Target, a four helix bundle protein from Hymenobacter: MANGGAKADNPVVRLSFELALAVLAYVEELEAGRRYVVARQLLRCGTSVGANVREAQHAESRADFVHKCKIAAKEAEETDYWLQLYQHAPAYPTPPAPLTETLLSVRRLLARIIISSKANAA

Starting binder, an antibody Fv: VH: QVQLVQSGAEVKKPGASVKVSCKASGYTFTNYHMNWMRQAPGQGLEWMGWINSYMGKITYADKFQGRVTFTLDTSISTAYMELSRLRSDDTAVYYCARLVPKVDSKYSDKWGQGTLVTVSS VL: DVVMTQSPLSLPVTLGQPASISCRSSQSLVDDFGDISLHWYLQKPGQSPQLLIYLGSNRAWGVPDRFSGSGSGTDFTLKISRVEAEDVGVYYCMQSNLFSITFGQGTKLEIK

Predicted structure:
């Protein structure tokens, strides 16, 4: 197999999992600074992106797939909102580029997937 | 000034292991990934894998899966590459290189000086 | 996996003349957003590789403007408008994607 598992290494599945790992690491920084309520909020939305992407891989219809991708996209937008707040809040650890760049890529991929899936409905 | 300083040359026997260090300075270590390449004498560059310096997730090149391990010590801004069960065809210069965090198109903008590893019986 | 093929593998050039190096990939290196995941490196004799061109056509910091990168899809070209003695070395193209990095075989540029 010349391609090292293209079916098993779906880009949005892989990147949303990497996003979740980066979110876990950042949440640990927030908890070290005793920001438990904020950490809990970020943890939930940041890891829900990948959970919904995973569910979309087992969608029962195109409409169900799009719906689950839209949920993932909403969670990604909420995650971005919180990270932007932390970027501008002097008392918070600055979100590292590996976290914010991965989130950006996931957001772009989800937008493209949703648009493409609707266009193919005919 | 961005610098990547690697450990010195090594001579090893077949079957041994080697661990190359790469100490970074002049930038925030956790804001980039660390890339690892090697170059056998007279040959081209060969990618070995990368490690995310922020949360430690590793991507190994298939050829090296099972023989190479990447690790980090972020407290001293240092990355490590360990290659086990060495063979004579593992003789090469090993490079670390800083890898930009751009997810869909990564490149290395700063390279270490290289570490010659010689594997001989 | 992506296969990267460079040509020529050996490039003797007269000082002051232009040089052109081709790099082909087995898959498109242009993503849906138009970003190009093809980069060029120069390894001068006895040195570590150094970045020349990133993301298809952007010159790295300090790289003279006689170097240019172009191309799209699967076909990419590095051009040197006027070769200087300091340009001697081995040139590599490199692709990157979410899963892997692949180098071309290298093109050795020499002054003849």

The site lay mainly on two helical stretches of the target, Pro11 to Glu29 and Ala97 to Arg112. It combined a nonpolar patch around Leu21, Ala22, Ala25 and Pro98 with charged residues, including Arg14, Glu18, Glu101, Arg108 and Arg112. Binder residues carry H: for the heavy chain or L: for the light chain, while target residues have no prefix. Numbering is sequential along each chain and follows no antibody scheme. All structures and outcomes here were computed, and none was measured in an experiment.

The first replacement was H:K57F, in CDR-H2. The lysine lay against Glu18 and Leu21, with its positive charge near that of Arg14. Predicted binding was greatly improved, and the variant became the working design. H:Phe57 kept the packing against Glu18 and Leu21, probably with the benefit of a broad nonpolar surface and no repulsion from Arg14. The binder also shifted on the target: among other changes, H:Tyr54 reached Ala22 and lost its hydrogen bond to Glu29, so the gain may not have been wholly local.

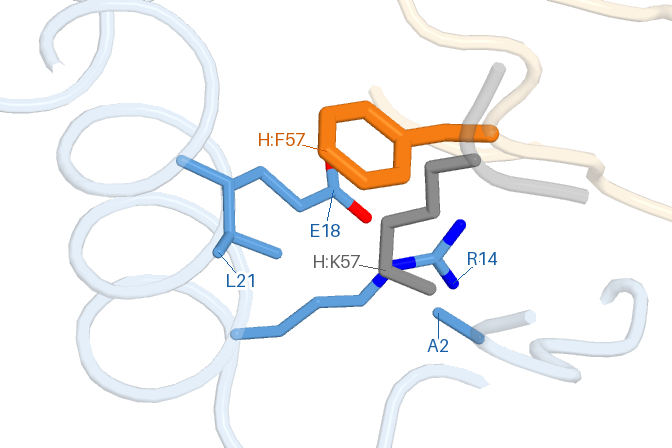
H:K57F with Ala2, Arg14, Glu18 and Leu21, showing the old side chain in gray, the new one in orange and target residues in blue. Only one of the repeated predictions is pictured each time, with dashes for its possible hydrogen bonds; a bond that most other predictions lack is treated as absent in the text.

In CDR-L1, L:D35Y replaced an aspartate that formed a salt bridge with Arg108. This was predicted to be damaging, and the aspartate was kept. The tyrosine only grazed Arg108. Although H:Tyr54 regained its hydrogen bond to Glu29, that apparently did not make up for the lost charge pair.

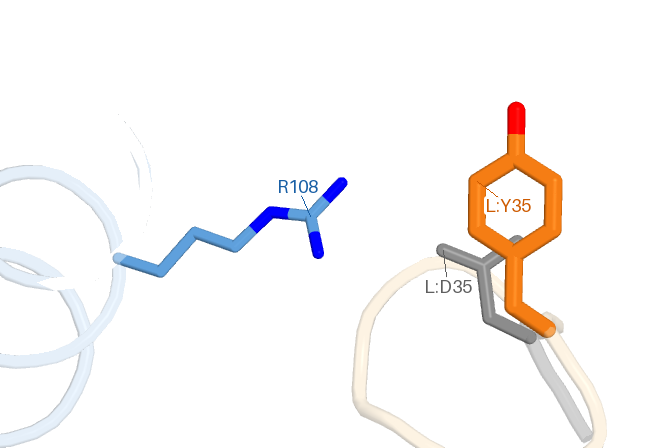
L:D35Y beside target Arg108.

H:Y54L changed a CDR-H2 tyrosine that rested on Ala22, Ala25, Pro96 and Pro98 and hydrogen-bonded to the backbone of Tyr26. Predicted binding was reduced relative to the working design, which stayed as it was. Leucine retained only the proline contacts, and H:Asn31 stopped packing against Ala97. The tyrosine's ring and hydroxyl probably let it span both helical stretches in a way the shorter leucine could not.

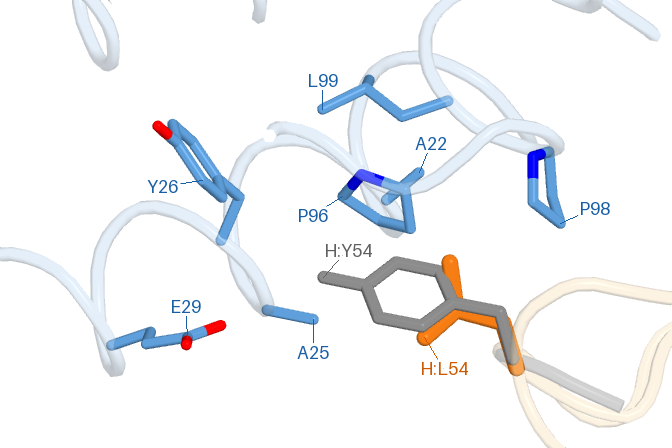
H:Y54L among target Ala22, Ala25, Tyr26, Glu29, Pro96 and Pro98.

At the neighboring position, H:M55V replaced a methionine in contact with Leu21, Ala22 and Ala25. The replacement was predicted to stabilize the complex substantially and was carried forward alongside H:K57F. Valine still touched Leu21 and Ala22, while hydrogen bonds formed from H:Asn52 to Glu18 and from H:Tyr54 to Glu29. In exchange, H:Asn31 let go of Ala97 and H:Phe57 came off Leu21. A compact, less flexible side chain may have allowed CDR-H2 to settle with its polar groups better placed against the helix.

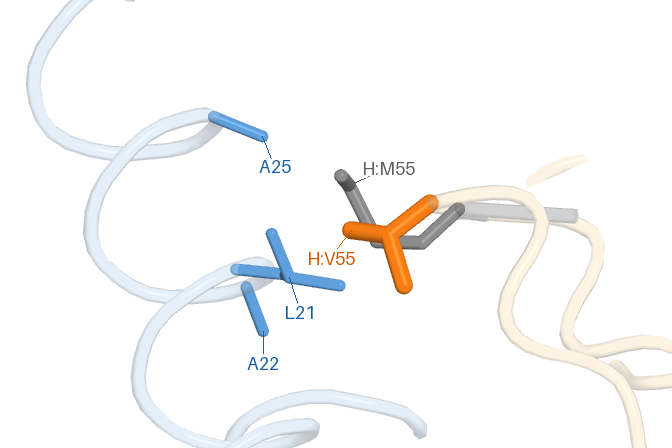
H:M55V with target Leu21, Ala22 and Ala25.

H:H33Y altered a CDR-H1 histidine that leaned on Pro98. It was predicted to be advantageous and joined the working design. The tyrosine kept Pro98, packed against Glu18 and hydrogen-bonded to both Glu18 and Thr102. Linking the two helical stretches while preserving a ring against the proline was the likely benefit. Elsewhere, H:Phe57 returned to Leu21 and the CDR-H3 contacts rearranged, with the backbone of H:Val103 gaining a hydrogen bond to Ser105 and H:Asp104 losing a salt bridge to Arg108.

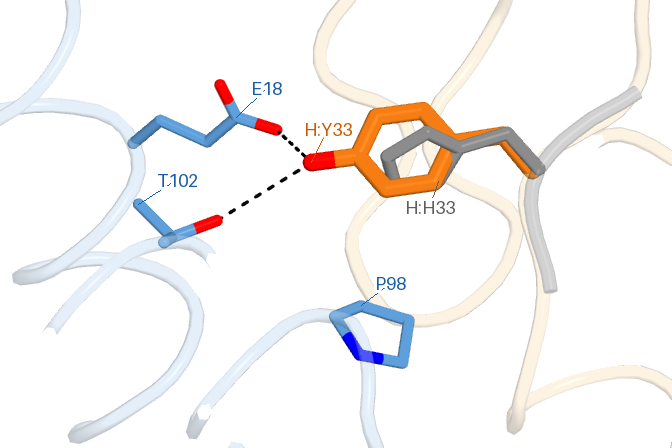
H:H33Y with target Glu18, Pro98 and Thr102.

In CDR-H3, H:K102N replaced a lysine that made only marginal contact with Glu101. Predicted binding was essentially unchanged, and the lysine stayed. Asparagine was just as peripheral, which suggested that neither side chain contributed much. Nearby, H:Pro101 gained packing against Pro98 and H:Val103 against Ser105, while H:Asp104 lost its hydrogen bond to Ser105.

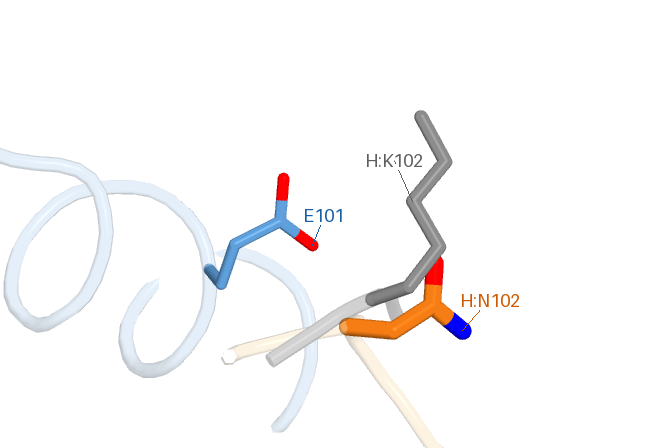
H:K102N near target Glu101.

The next variant carried L:F99Q, at a CDR-L3 phenylalanine touching Pro11, Arg14 and Leu15. The replacement was predicted to be tolerated, with no clear gain, and was not adopted. Glutamine reached only Pro11. The contacts did not explain why giving up the other packing cost so little.

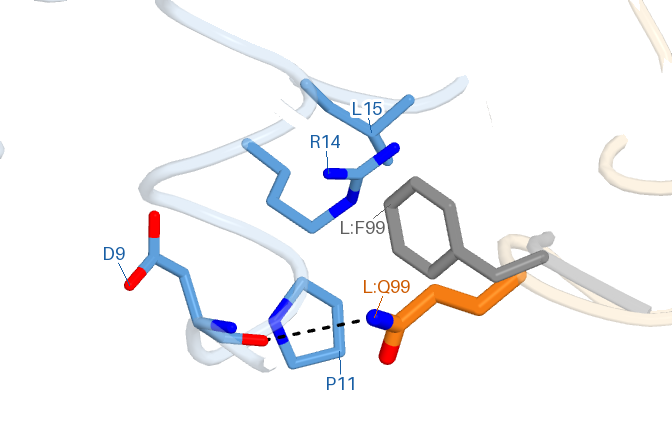
L:F99Q with target Asp9, Pro11, Arg14 and Leu15.

H:T59D put a negative charge in place of a CDR-H2 threonine that hydrogen-bonded to Arg14. Predicted binding remained about the same, so threonine was retained. The aspartate formed a salt bridge with Arg14, and the backbones of H:Ile58 and H:Tyr60 gained hydrogen bonds to Arg14 and Lys7, respectively. However, the new carboxylate also sat near Glu18, and that repulsion may have cancelled the added attraction.

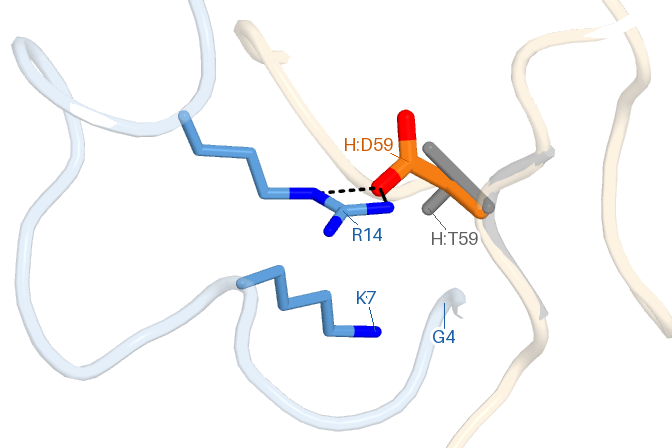
H:T59D with target Gly4, Lys7 and Arg14.

L:L98F enlarged a CDR-L3 leucine that lay against Leu15. The predicted effect was neutral, and the working design kept its leucine. Phenylalanine touched Pro11 and Leu109 as well as Leu15, but neighboring L:Phe99 lost Leu15, and H:Val103 exchanged its backbone hydrogen bond to Ser105 for packing. The larger side chain seemed to redistribute contacts more than to improve the fit.

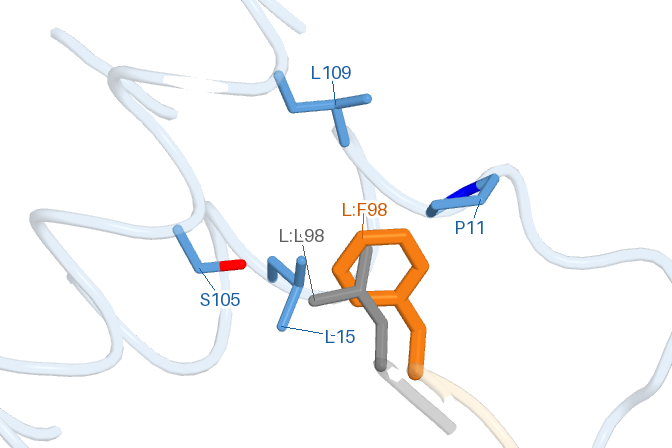
L:L98F among target Pro11, Leu15, Ser105 and Leu109.

With L:F33W, tryptophan took the place of a CDR-L1 phenylalanine that rested on Arg108. There was no appreciable change in predicted binding, and the variant was set aside. The indole covered both Arg108 and Arg112. Aromatic rings can lie favorably along arginine side chains, but extending this contact to Arg112 appeared to add little.

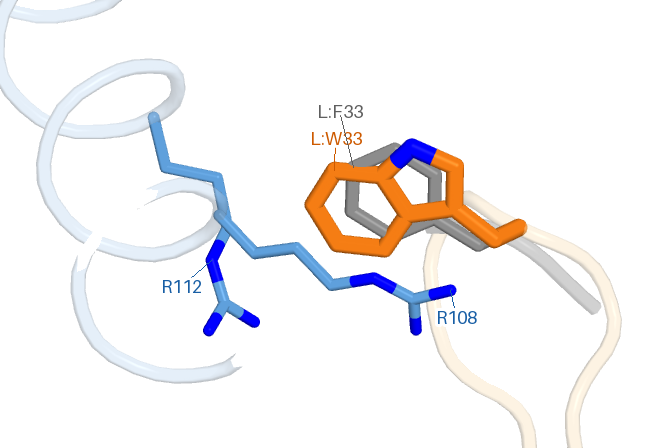
L:F33W beside target Arg108 and Arg112.

L:D32L exchanged the adjacent aspartate, salt-bridged to Arg112, for a nonpolar residue. It was predicted to be tolerated without benefit, and aspartate remained in the working design. Leucine packed against Arg112 instead. Either this packing compensated for the salt bridge, or the bridge was worth little, as is common when water competes for both charges.

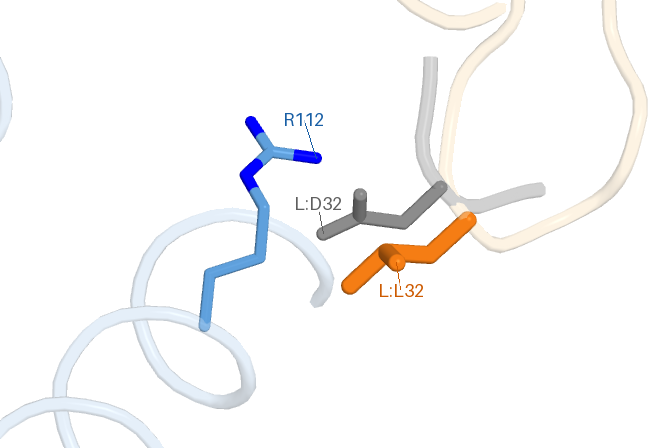
L:D32L beside target Arg112.

H:Y33R replaced the CDR-H1 tyrosine that packed against Glu18 and Pro98 and hydrogen-bonded to Glu18 and Thr102. This was predicted to destabilize the complex severely, and tyrosine was kept. Arginine formed salt bridges with Glu18 and Glu101 and still hydrogen-bonded to Thr102, but the ring's packing was gone. Also lost were the contact of H:Pro101 with Glu101, the backbone hydrogen bond from H:Val103 to Glu101, and the salt bridge from L:Asp31 to Arg108. The new charge pairs probably could not repay these losses and the cost of stripping water from the charged groups.

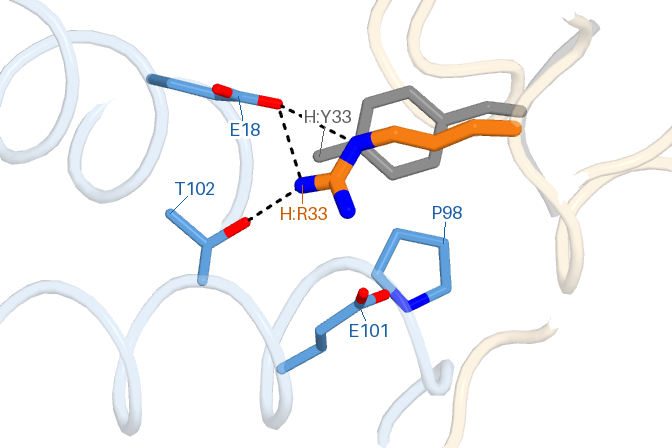
H:Y33R with target Glu18, Pro98, Glu101 and Thr102.

L:D32W introduced a large aromatic side chain in place of the aspartate paired with Arg112. Predicted binding was about level with the working design, which was left as it stood. Like leucine at this position, tryptophan traded the salt bridge for packing against Arg112. The similar results for three such different side chains suggested a permissive position.

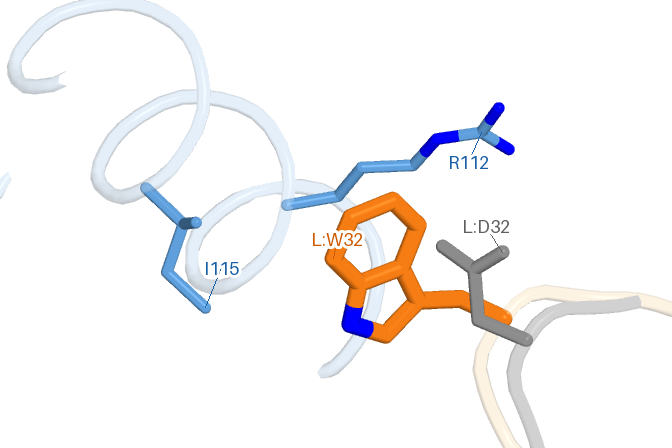
L:D32W with target Arg112 and Ile115.

H:V103I lengthened a CDR-H3 valine that touched Arg108 and hydrogen-bonded through its backbone to Glu101 and Ser105. The replacement left predicted binding practically unchanged and was not carried forward. Isoleucine lost the Arg108 contact but preserved the backbone hydrogen bonds, which may have mattered more here than the side chain.

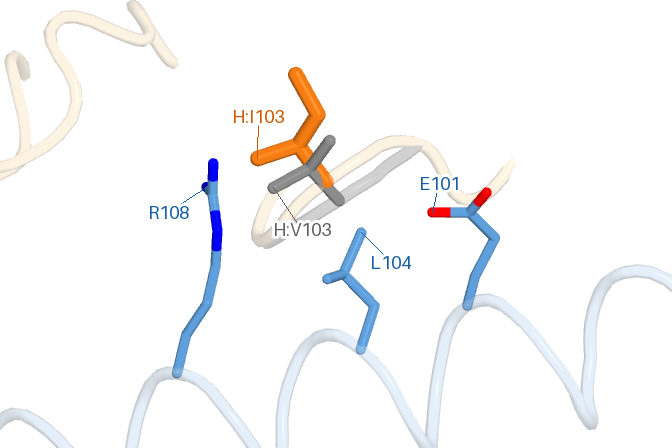
H:V103I with target Glu101, Leu104 and Arg108.

The best design overall combined H:K57F, H:M55V and H:H33Y. Its predicted binding was greatly improved over the start, and its interface was modelled with confidence.

Final sequence: VH: QVQLVQSGAEVKKPGASVKVSCKASGYTFTNYYMNWMRQAPGQGLEWMGWINSYVGFITYADKFQGRVTFTLDTSISTAYMELSRLRSDDTAVYYCARLVPKVDSKYSDKWGQGTLVTVSS VL: DVVMTQSPLSLPVTLGQPASISCRSSQSLVDDFGDISLHWYLQKPGQSPQLLIYLGSNRAWGVPDRFSGSGSGTDFTLKISRVEAEDVGVYYCMQSNLFSITFGQGTKLEIK

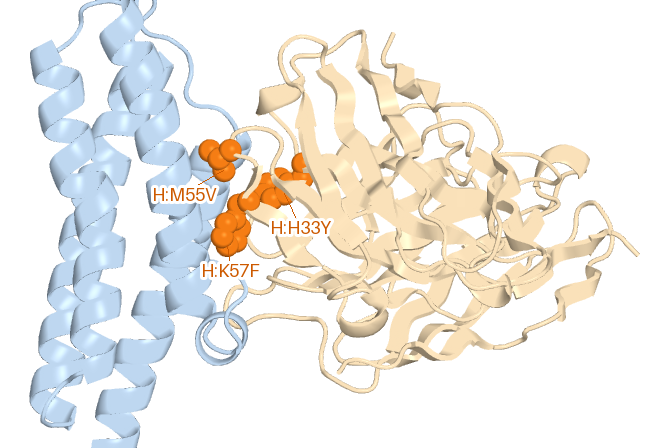
The whole final complex, with the target in pale blue, the binder in pale orange and the side chains introduced by H:H33Y, H:M55V and H:K57F as orange spheres.

Against this target, the predictions favored an interface carried by uncharged residues of CDR-H1 and CDR-H2. H:Tyr33 and H:Tyr54 each bridged the helical stretches, with a ring against Pro98 and hydrogen bonds to nearby polar groups. The compact H:Val55 suited Leu21 and Ala22, and the aromatic H:Phe57 suited the surface formed by Ala2, Arg14, Phe17, Glu18 and Leu21. Around this core, the favored design kept the backbone hydrogen bonds of H:Val103 and acidic residues facing Arg108, notably L:Asp35.

Positions H:59, H:102, H:103, L:32, L:33, L:98 and L:99 accepted the replacements tried without predicted gain. The predictions argued against lysine at H:57 near Arg14, the longer methionine at H:55, leucine at H:54, tyrosine in place of the acid at L:35, and arginine at H:33, even with glutamates there to pair with it.